Substitutions in a minibinder against a FeoA family protein

The target was a FeoA family protein from Jonesia denitrificans.

Target sequence: MSAQPSSGLKARLGSPNLTYFGLMLLADCPRGTIAHIRAVTAAPAHRQRLADMGLYPGQHISVLHDAPFGTRIIVVHRQRIAIDRDTTCHISVDLTQKDPS

Starting binder sequence: GIERDEWNLIRKGKTYKAVLFIDKETEEMALFVYDENGKLVPIEEEPELFDEERGIYAFRASDGKYFIVDLLPNGEVDIFFADSEEKAKKYLQ

The predicted pose of the binder on its target:
Amino acid sequence: MSAQPSSGLKARLGSPNLTYFGLMLLADCPRGTIAHIRAVTAAPAHRQRLADMGLYPGQHISVLHDAPFGTRIIVVHRQRIAIDRDTTCHISVDLTQKDPS
Amino acid sequence: GIERDEWNLIRKGKTYKAVLFIDKETEEMALFVYDENGKLVPIEEEPELFDEERGIYAFRASDGKYFIVDLLPNGEVDIFFADSEEKAKKYLQ
Repeated sequence: MSAQPSSGLKARLGSPNLTYFGLMLLADCPRGTIAHIRAVTAAPAHRQRLADMGLYPGQHISVLHDAPFGTRIIVVHRQRIAIDRDTTCHISVDLTQKDPS
Repeated sequence: GIERDEWNLIRKGKTYKAVLFIDKETEEMALFVYDENGKLVPIEEEPELFDEERGIYAFRASDGKYFIVDLLPNGEVDIFFADSEEKAKKYLQ
């Protein structure tokens, strides 16, 4: 019986879109990663300032690398942002997974 | 030519915009920093602490904090905070 347990590989098949949801803090996001902001937790005035620079739910970001003193460097809208660790611990992200289109 | 680069910095619940100008031929640089209200943060015109071989320059602000400009080997530039002279010195050593 070699029917193949076809891998459902679906591949096959059914299609779908293969959606991956990575739930993590911006502080823990691997370097070189493209992600979407899921949530930003901060006092209202600070949250608004973060949003004004593009840090709001749904926004696409890239994580470049780390600088000293717990600073993380990211790119939003082609602008670089140096963010302290406390702030990155209050921003959650979802990793982006490309769909075949 | 003079290159201009803009950065946003976020630290301890505050946001800043930094604008760095570098003359690539003379390697002179000028750093301007604005707080979240758009007001110019007083910083010393020349870096108080620096290491030219590593490309690291620390500009002292009037409140005792430092803005560090790090000219990375790959041609990129990092701009970030050190909260004290002690931390700035530690990075330069």

All structures and outcomes here were computed by a predictive model, and none was measured in an assay.

1. The substitution K87Q changed a lysine in the binder's helix that lay against target F69. The variant came out ahead of the starting design in the prediction and was carried forward. Glutamine kept the contact, and binder F80 now also reached target T71. An uncharged side chain may have been the better neighbour for the aromatic ring.

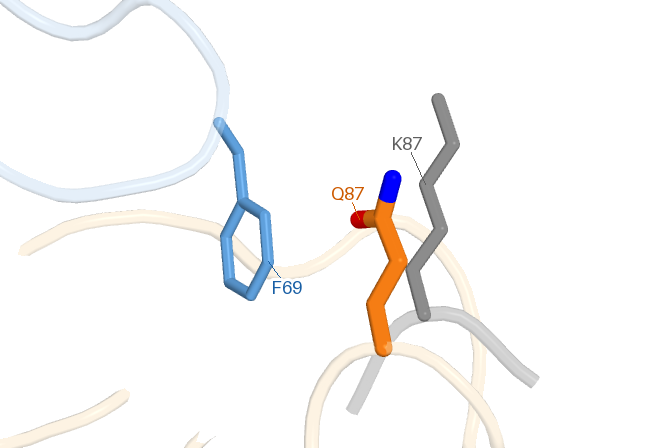
K87Q beside target F69, with the old side chain in gray, the new one in orange and the target in blue. Dashes in these pictures mark polar contacts in a single prediction; the description keeps to bonds found in a majority of the models.

2. N8F replaced an asparagine in the binder's first strand that touched target M53 and I81 and formed backbone hydrogen bonds with target R80 and A82. The prediction put it ahead, making it the best design so far. Phenylalanine kept these contacts and added target Q79, to which binder E6 also gained a backbone hydrogen bond, while binder G13 lost one to target H46. The ring probably covered the nonpolar methionine and isoleucine better than a small amide could.

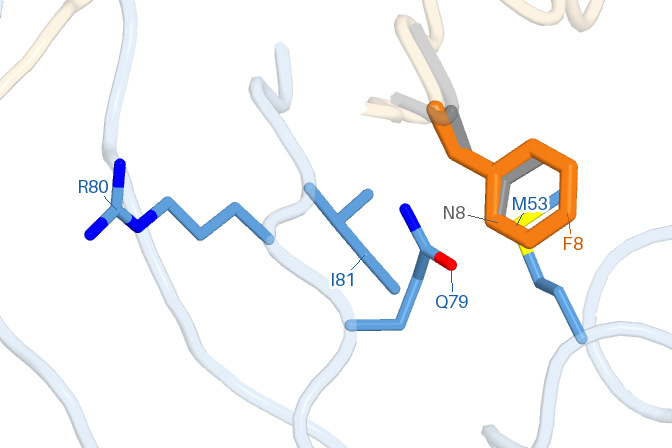
N8F with target M53, Q79, R80 and I81.

3. F8N, E45K and Q87E were combined. Binder F8 had rested on target M53, Q79 and I81, and Q87 on target F69, while the loop residue E45 had no lasting contact. This variant came out far behind the best design so far in the prediction. N8 hydrogen-bonded to target Q79 instead of packing against it, and binder F80 lost target T71. Less nonpolar cover and a charge beside target F69 may both have contributed.

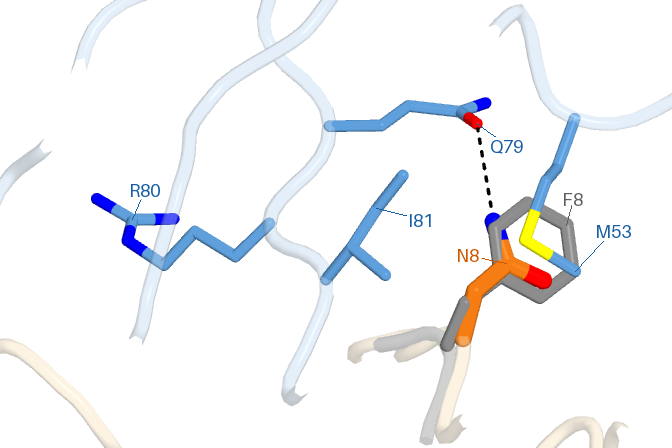
F8N with target M53, Q79, R80 and I81.

4. I68S, A82K and Q87S altered three binder residues around target F69, which I68 grazed and the other two lay against. In the prediction the variant fell far behind. It could not be placed reliably on the target, so its contacts were unknown. Making two nonpolar positions polar may have disturbed the seat for the ring or the binder's own fold.

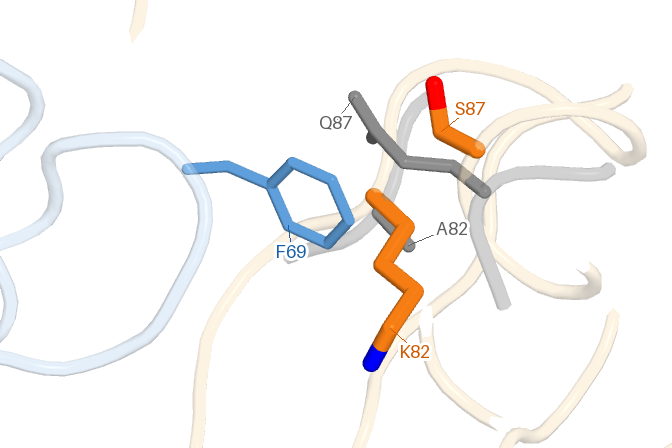
A82K and Q87S with target F69.

5. I10W enlarged a first-strand residue that sat among target L50, M53, I81, I83 and T87. It came out far behind in the prediction. Tryptophan kept the backbone hydrogen bonds to target A82 and D84, reached target H46 and R49 and hydrogen-bonded to target T87, but lost target I81. Despite the added contacts, the large ring probably fitted this patch less well than isoleucine.

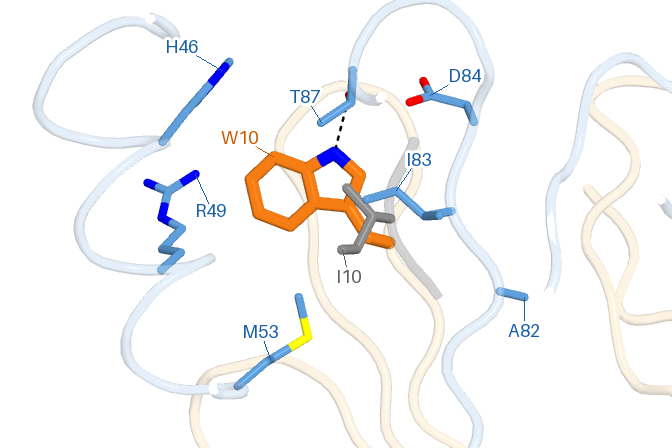
I10W with target H46, R49, M53, A82, I83, D84 and T87.

6. W7M, R11F and G13K came together. Binder W7 had touched target I73, R80 and A82, R11 had met target D84, and G13 had grazed target H46. The variant came out ahead in the prediction, and all three substitutions were kept. M7 added target I81, F11 stayed on target D84, and K13 lay against target H46 with a backbone hydrogen bond to target R49. Binder D78 gained contact with target I73 and a salt bridge to target R80, although some contacts elsewhere lapsed. The slimmer methionine may have made room for D78, but no substitution could be credited alone.

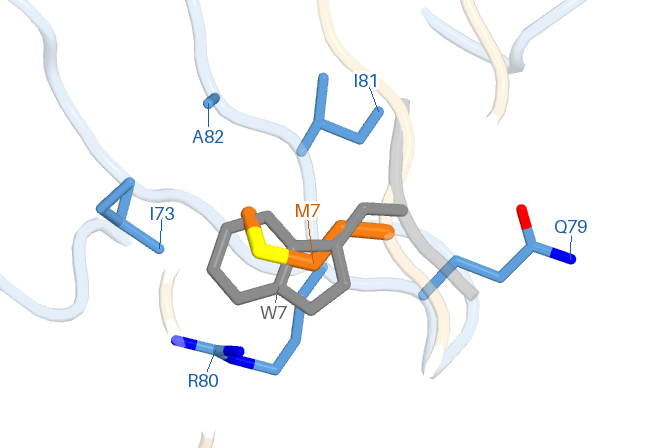
W7M with target I73, Q79, R80, I81 and A82.

7. K13Y, D78P and F80V changed the lysine on target H46, the aspartate linking target H65 and R80, and the phenylalanine covering target A67, P68 and F69. The prediction left this variant far behind, with no dependable placement on the target. Proline lacks both the charge of aspartate and a backbone NH for strand pairing, and valine has less reach than phenylalanine. Either could have mattered, as could the tyrosine.

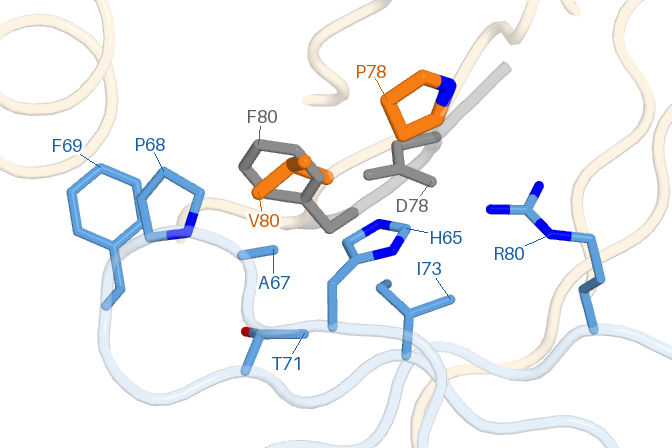
F80V and D78P, laid onto the earlier design's pose, with target H65, A67, P68, F69, T71, I73 and R80.

8. F11Q, T15I and F81L replaced binder residues that touched target D84, M53 and, faintly, F69, respectively. The combination came out far behind in the prediction. Q11 and I15 kept their partners and L81 had no stable one, but the binder shifted. Its F8 lost target Q79 and I81 and the backbone pairing with target R80, which now formed a salt bridge with binder D5. The loosened first strand was a likely cause.

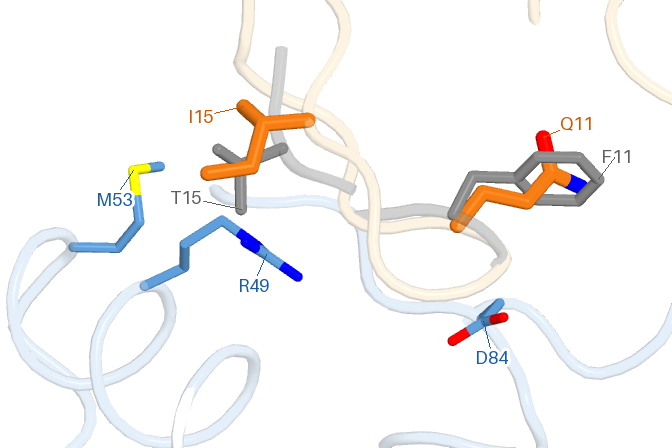
T15I and F11Q with target R49, M53 and D84.

9. Q87E, this time alone, replaced the glutamine lying against target F69. It came out behind in the prediction. Glutamate still touched the ring, so the contacts did not explain the result. Since glutamine had also outdone lysine, the position seemed to prefer a neutral amide to either charge.

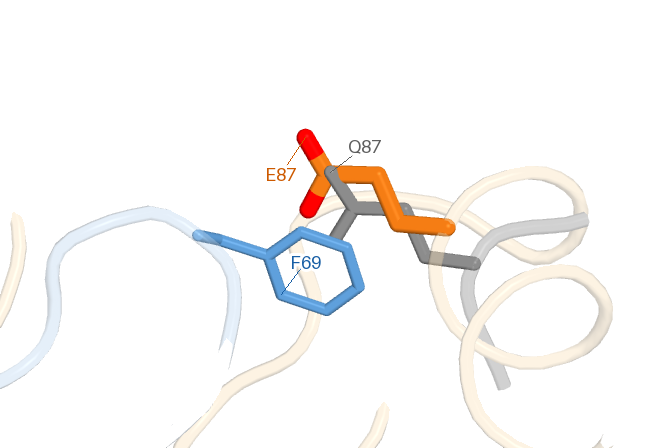
Q87E with target F69.

10. M7Q, F8L and I10L reworked the binder's first strand. M7 had touched target I73 and R80 through A82, while F8 and I10 had shared target M53 and I81. In the prediction this variant finished far behind. Q7 retained only target R80, L8 kept its partners, and L10 lost target I81 and I83 while gaining target H46. Binder E76 also lost its salt bridge to target R80. Poorer nonpolar packing along the strand was a plausible reason, though the substitutions were not separated.

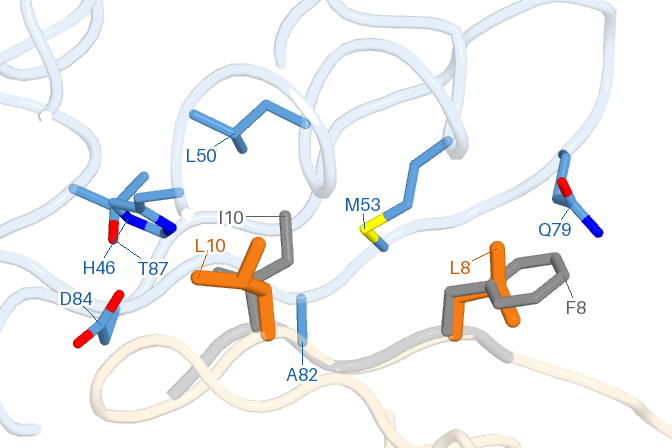
I10L and F8L with target H46, L50, M53, Q79, A82, D84 and T87.

11. F11K exchanged the ring resting on target D84 for a lysine. The variant came out far behind in the prediction. Lysine touched the aspartate without forming a salt bridge, and the binder shifted, its F8 losing the same contacts as in variant 8. Phenylalanine may have helped hold the strand in position. Charge alone was an unlikely explanation, since earlier designs had kept those contacts with arginine here.

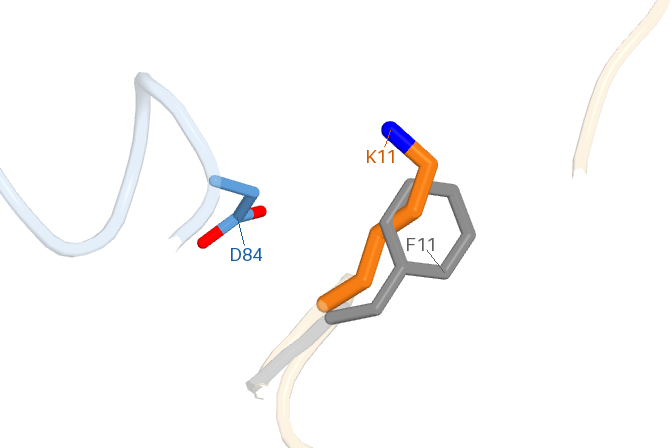
F11K with target D84.

12. D78A shortened a seventh-strand residue that hydrogen-bonded to target H65, touched target I73 and formed a salt bridge with target R80. The prediction placed it far behind. Alanine only grazed target I73 and R80, and binder E76 lost its own salt bridge to that arginine. Binder D5 formed one instead, which apparently could not replace a carboxylate positioned to serve both histidine and arginine.

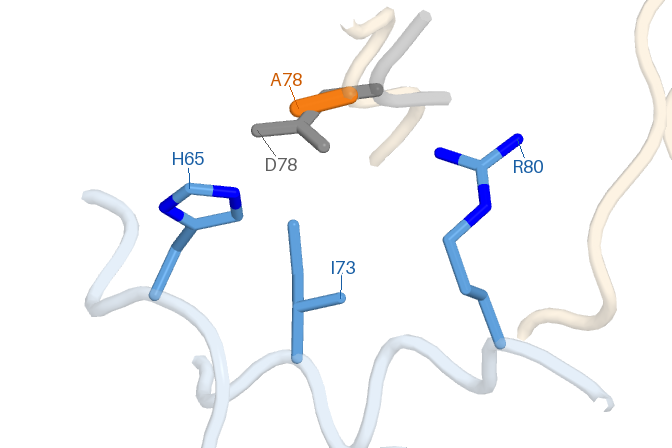
D78A with target H65, I73 and R80.

13. D5F replaced a first-strand aspartate that had paired with target R80 in the starting design but had no lasting contact in the best design so far. It came out ahead in the prediction and was retained. Phenylalanine made no lasting contact either, and the only gain was a backbone hydrogen bond from binder K13 to target H46. The contacts offered no direct explanation, so the effect may have arisen within the binder.

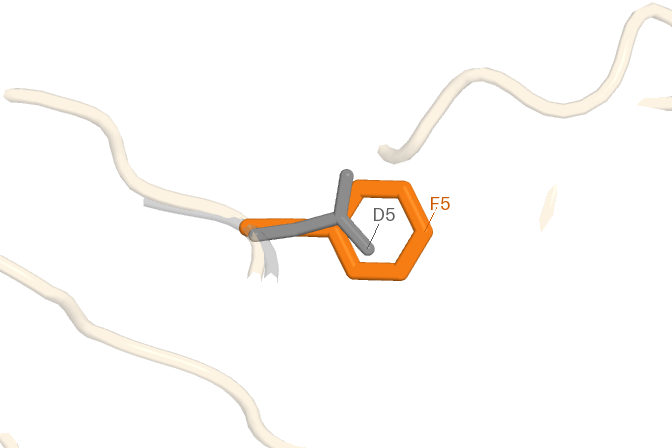
D5F, with no target residue close enough to be drawn.

14. F81M changed a seventh-strand residue that only brushed target F69. The variant came out about level in the prediction and was not adopted. Methionine brushed the same ring, suggesting that either large nonpolar side chain served at this marginal position.

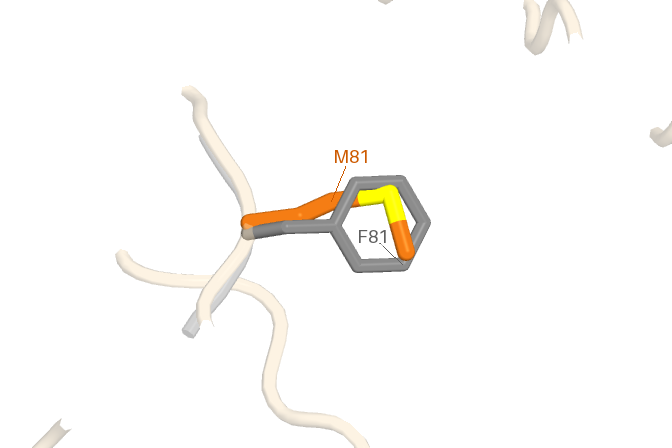
F81M, with no target residue near enough to be shown.

15. L9V, D51N and F81M were made together. Binder L9 and F81 had lightly touched target A82 and F69, respectively, and D51 had no regular partner on the target. The prediction put the variant roughly even with the best design so far, which stayed in place. The light contacts persisted, and binder K13 lost its backbone hydrogen bond to target H46. These mild substitutions seemed to have little net effect.

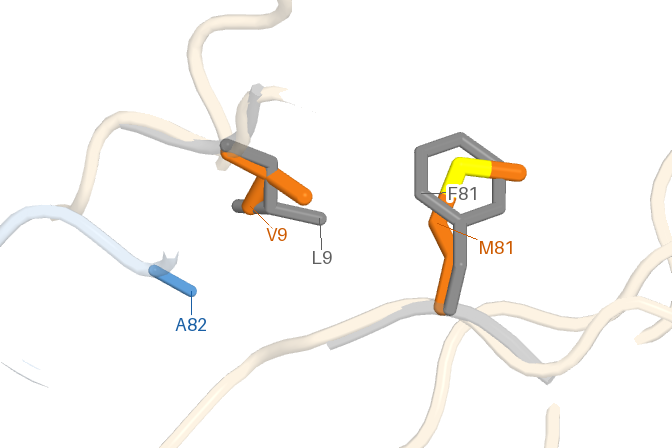
L9V and F81M with target A82.

16. L9V alone shortened the leucine that grazed target A82. It came out behind in the prediction. Valine settled more fully against that alanine, while binder K13 again lost its hydrogen bond to target H46. Variant 15 had lost the same bond without falling behind, so the contacts did not account for the difference, and its other substitutions may have compensated.

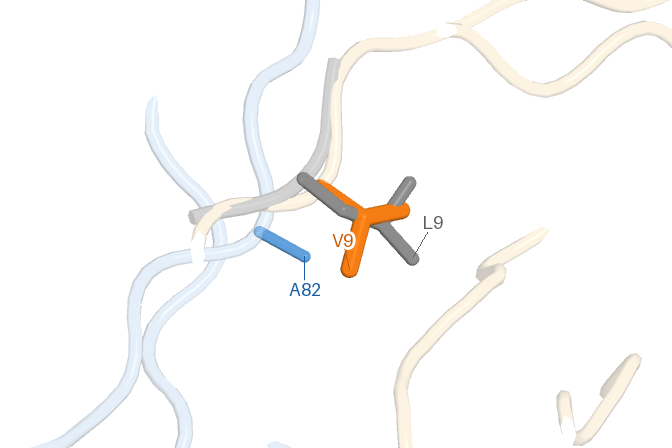
L9V with target A82.

17. L72E replaced a sixth-strand leucine in glancing contact with target H65 and R80. In the prediction it came out far behind. Glutamate only grazed target H65 and formed no salt bridge, binder A82 lost target F69, and binder K13 lost its hydrogen bond to target H46. Another negative charge near binder E76 and D78, or the loss of leucine's packing, may have unsettled the sheet.

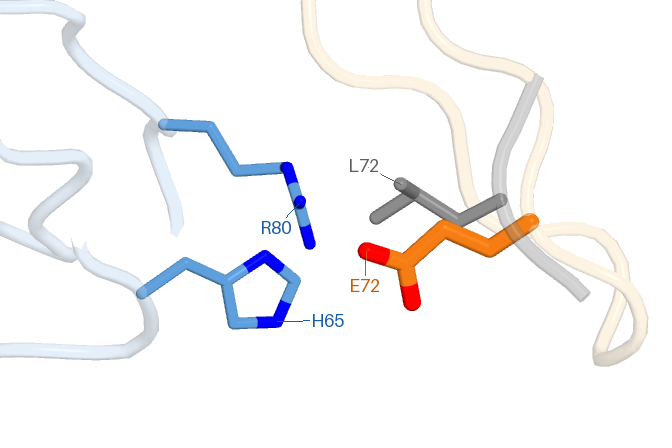
L72E with target H65 and R80.

The best design overall was variant 13, which carried D5F, W7M, N8F, R11F, G13K and K87Q. It came out far ahead of the starting design in the prediction, with a confidently modelled interface.

Final binder sequence: GIERFEMFLIFKKKTYKAVLFIDKETEEMALFVYDENGKLVPIEEEPELFDEERGIYAFRASDGKYFIVDLLPNGEVDIFFADSEEQAKKYLQ

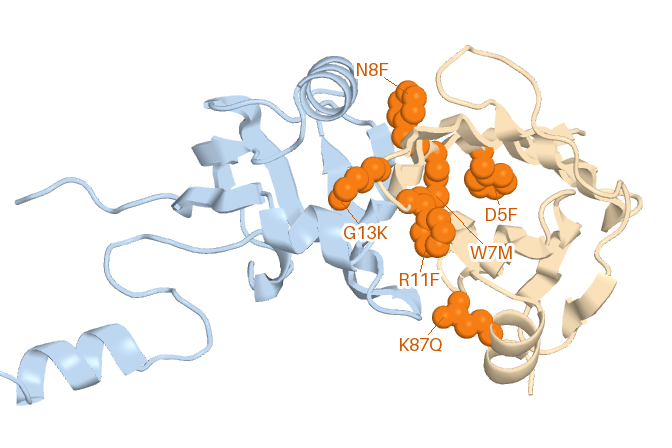
The whole final complex, with the target in pale blue, the binder in pale orange and the side chains that differ from the start as orange spheres.

The predictions favored a binder whose first strand paired with the target's backbone at R80, A82 and D84 and covered the adjoining nonpolar surface. On the binder, this meant phenylalanine at position 8 over target M53 and I81, and isoleucine at 10 among target L50, M53, I81 and I83. Phenylalanine was also preferred to lysine at binder position 11 and, for unclear reasons, to aspartate at 5. Binder M7 and K13 were supported only as part of a group.

Along the rest of the interface, the predictions favored aspartate at binder position 78 to engage target H65 and R80, with binder E76 sharing the arginine. Binder F80, A82 and Y91 gave the target's A67 to F69 segment a largely nonpolar seat, with neutral glutamine preferred at binder position 87. The predictions argued against tryptophan at binder position 10, valine alone at 9, removing the carboxylate at 78, and placing a charge at 11 or 72 merely because an opposite charge lay nearby on the target.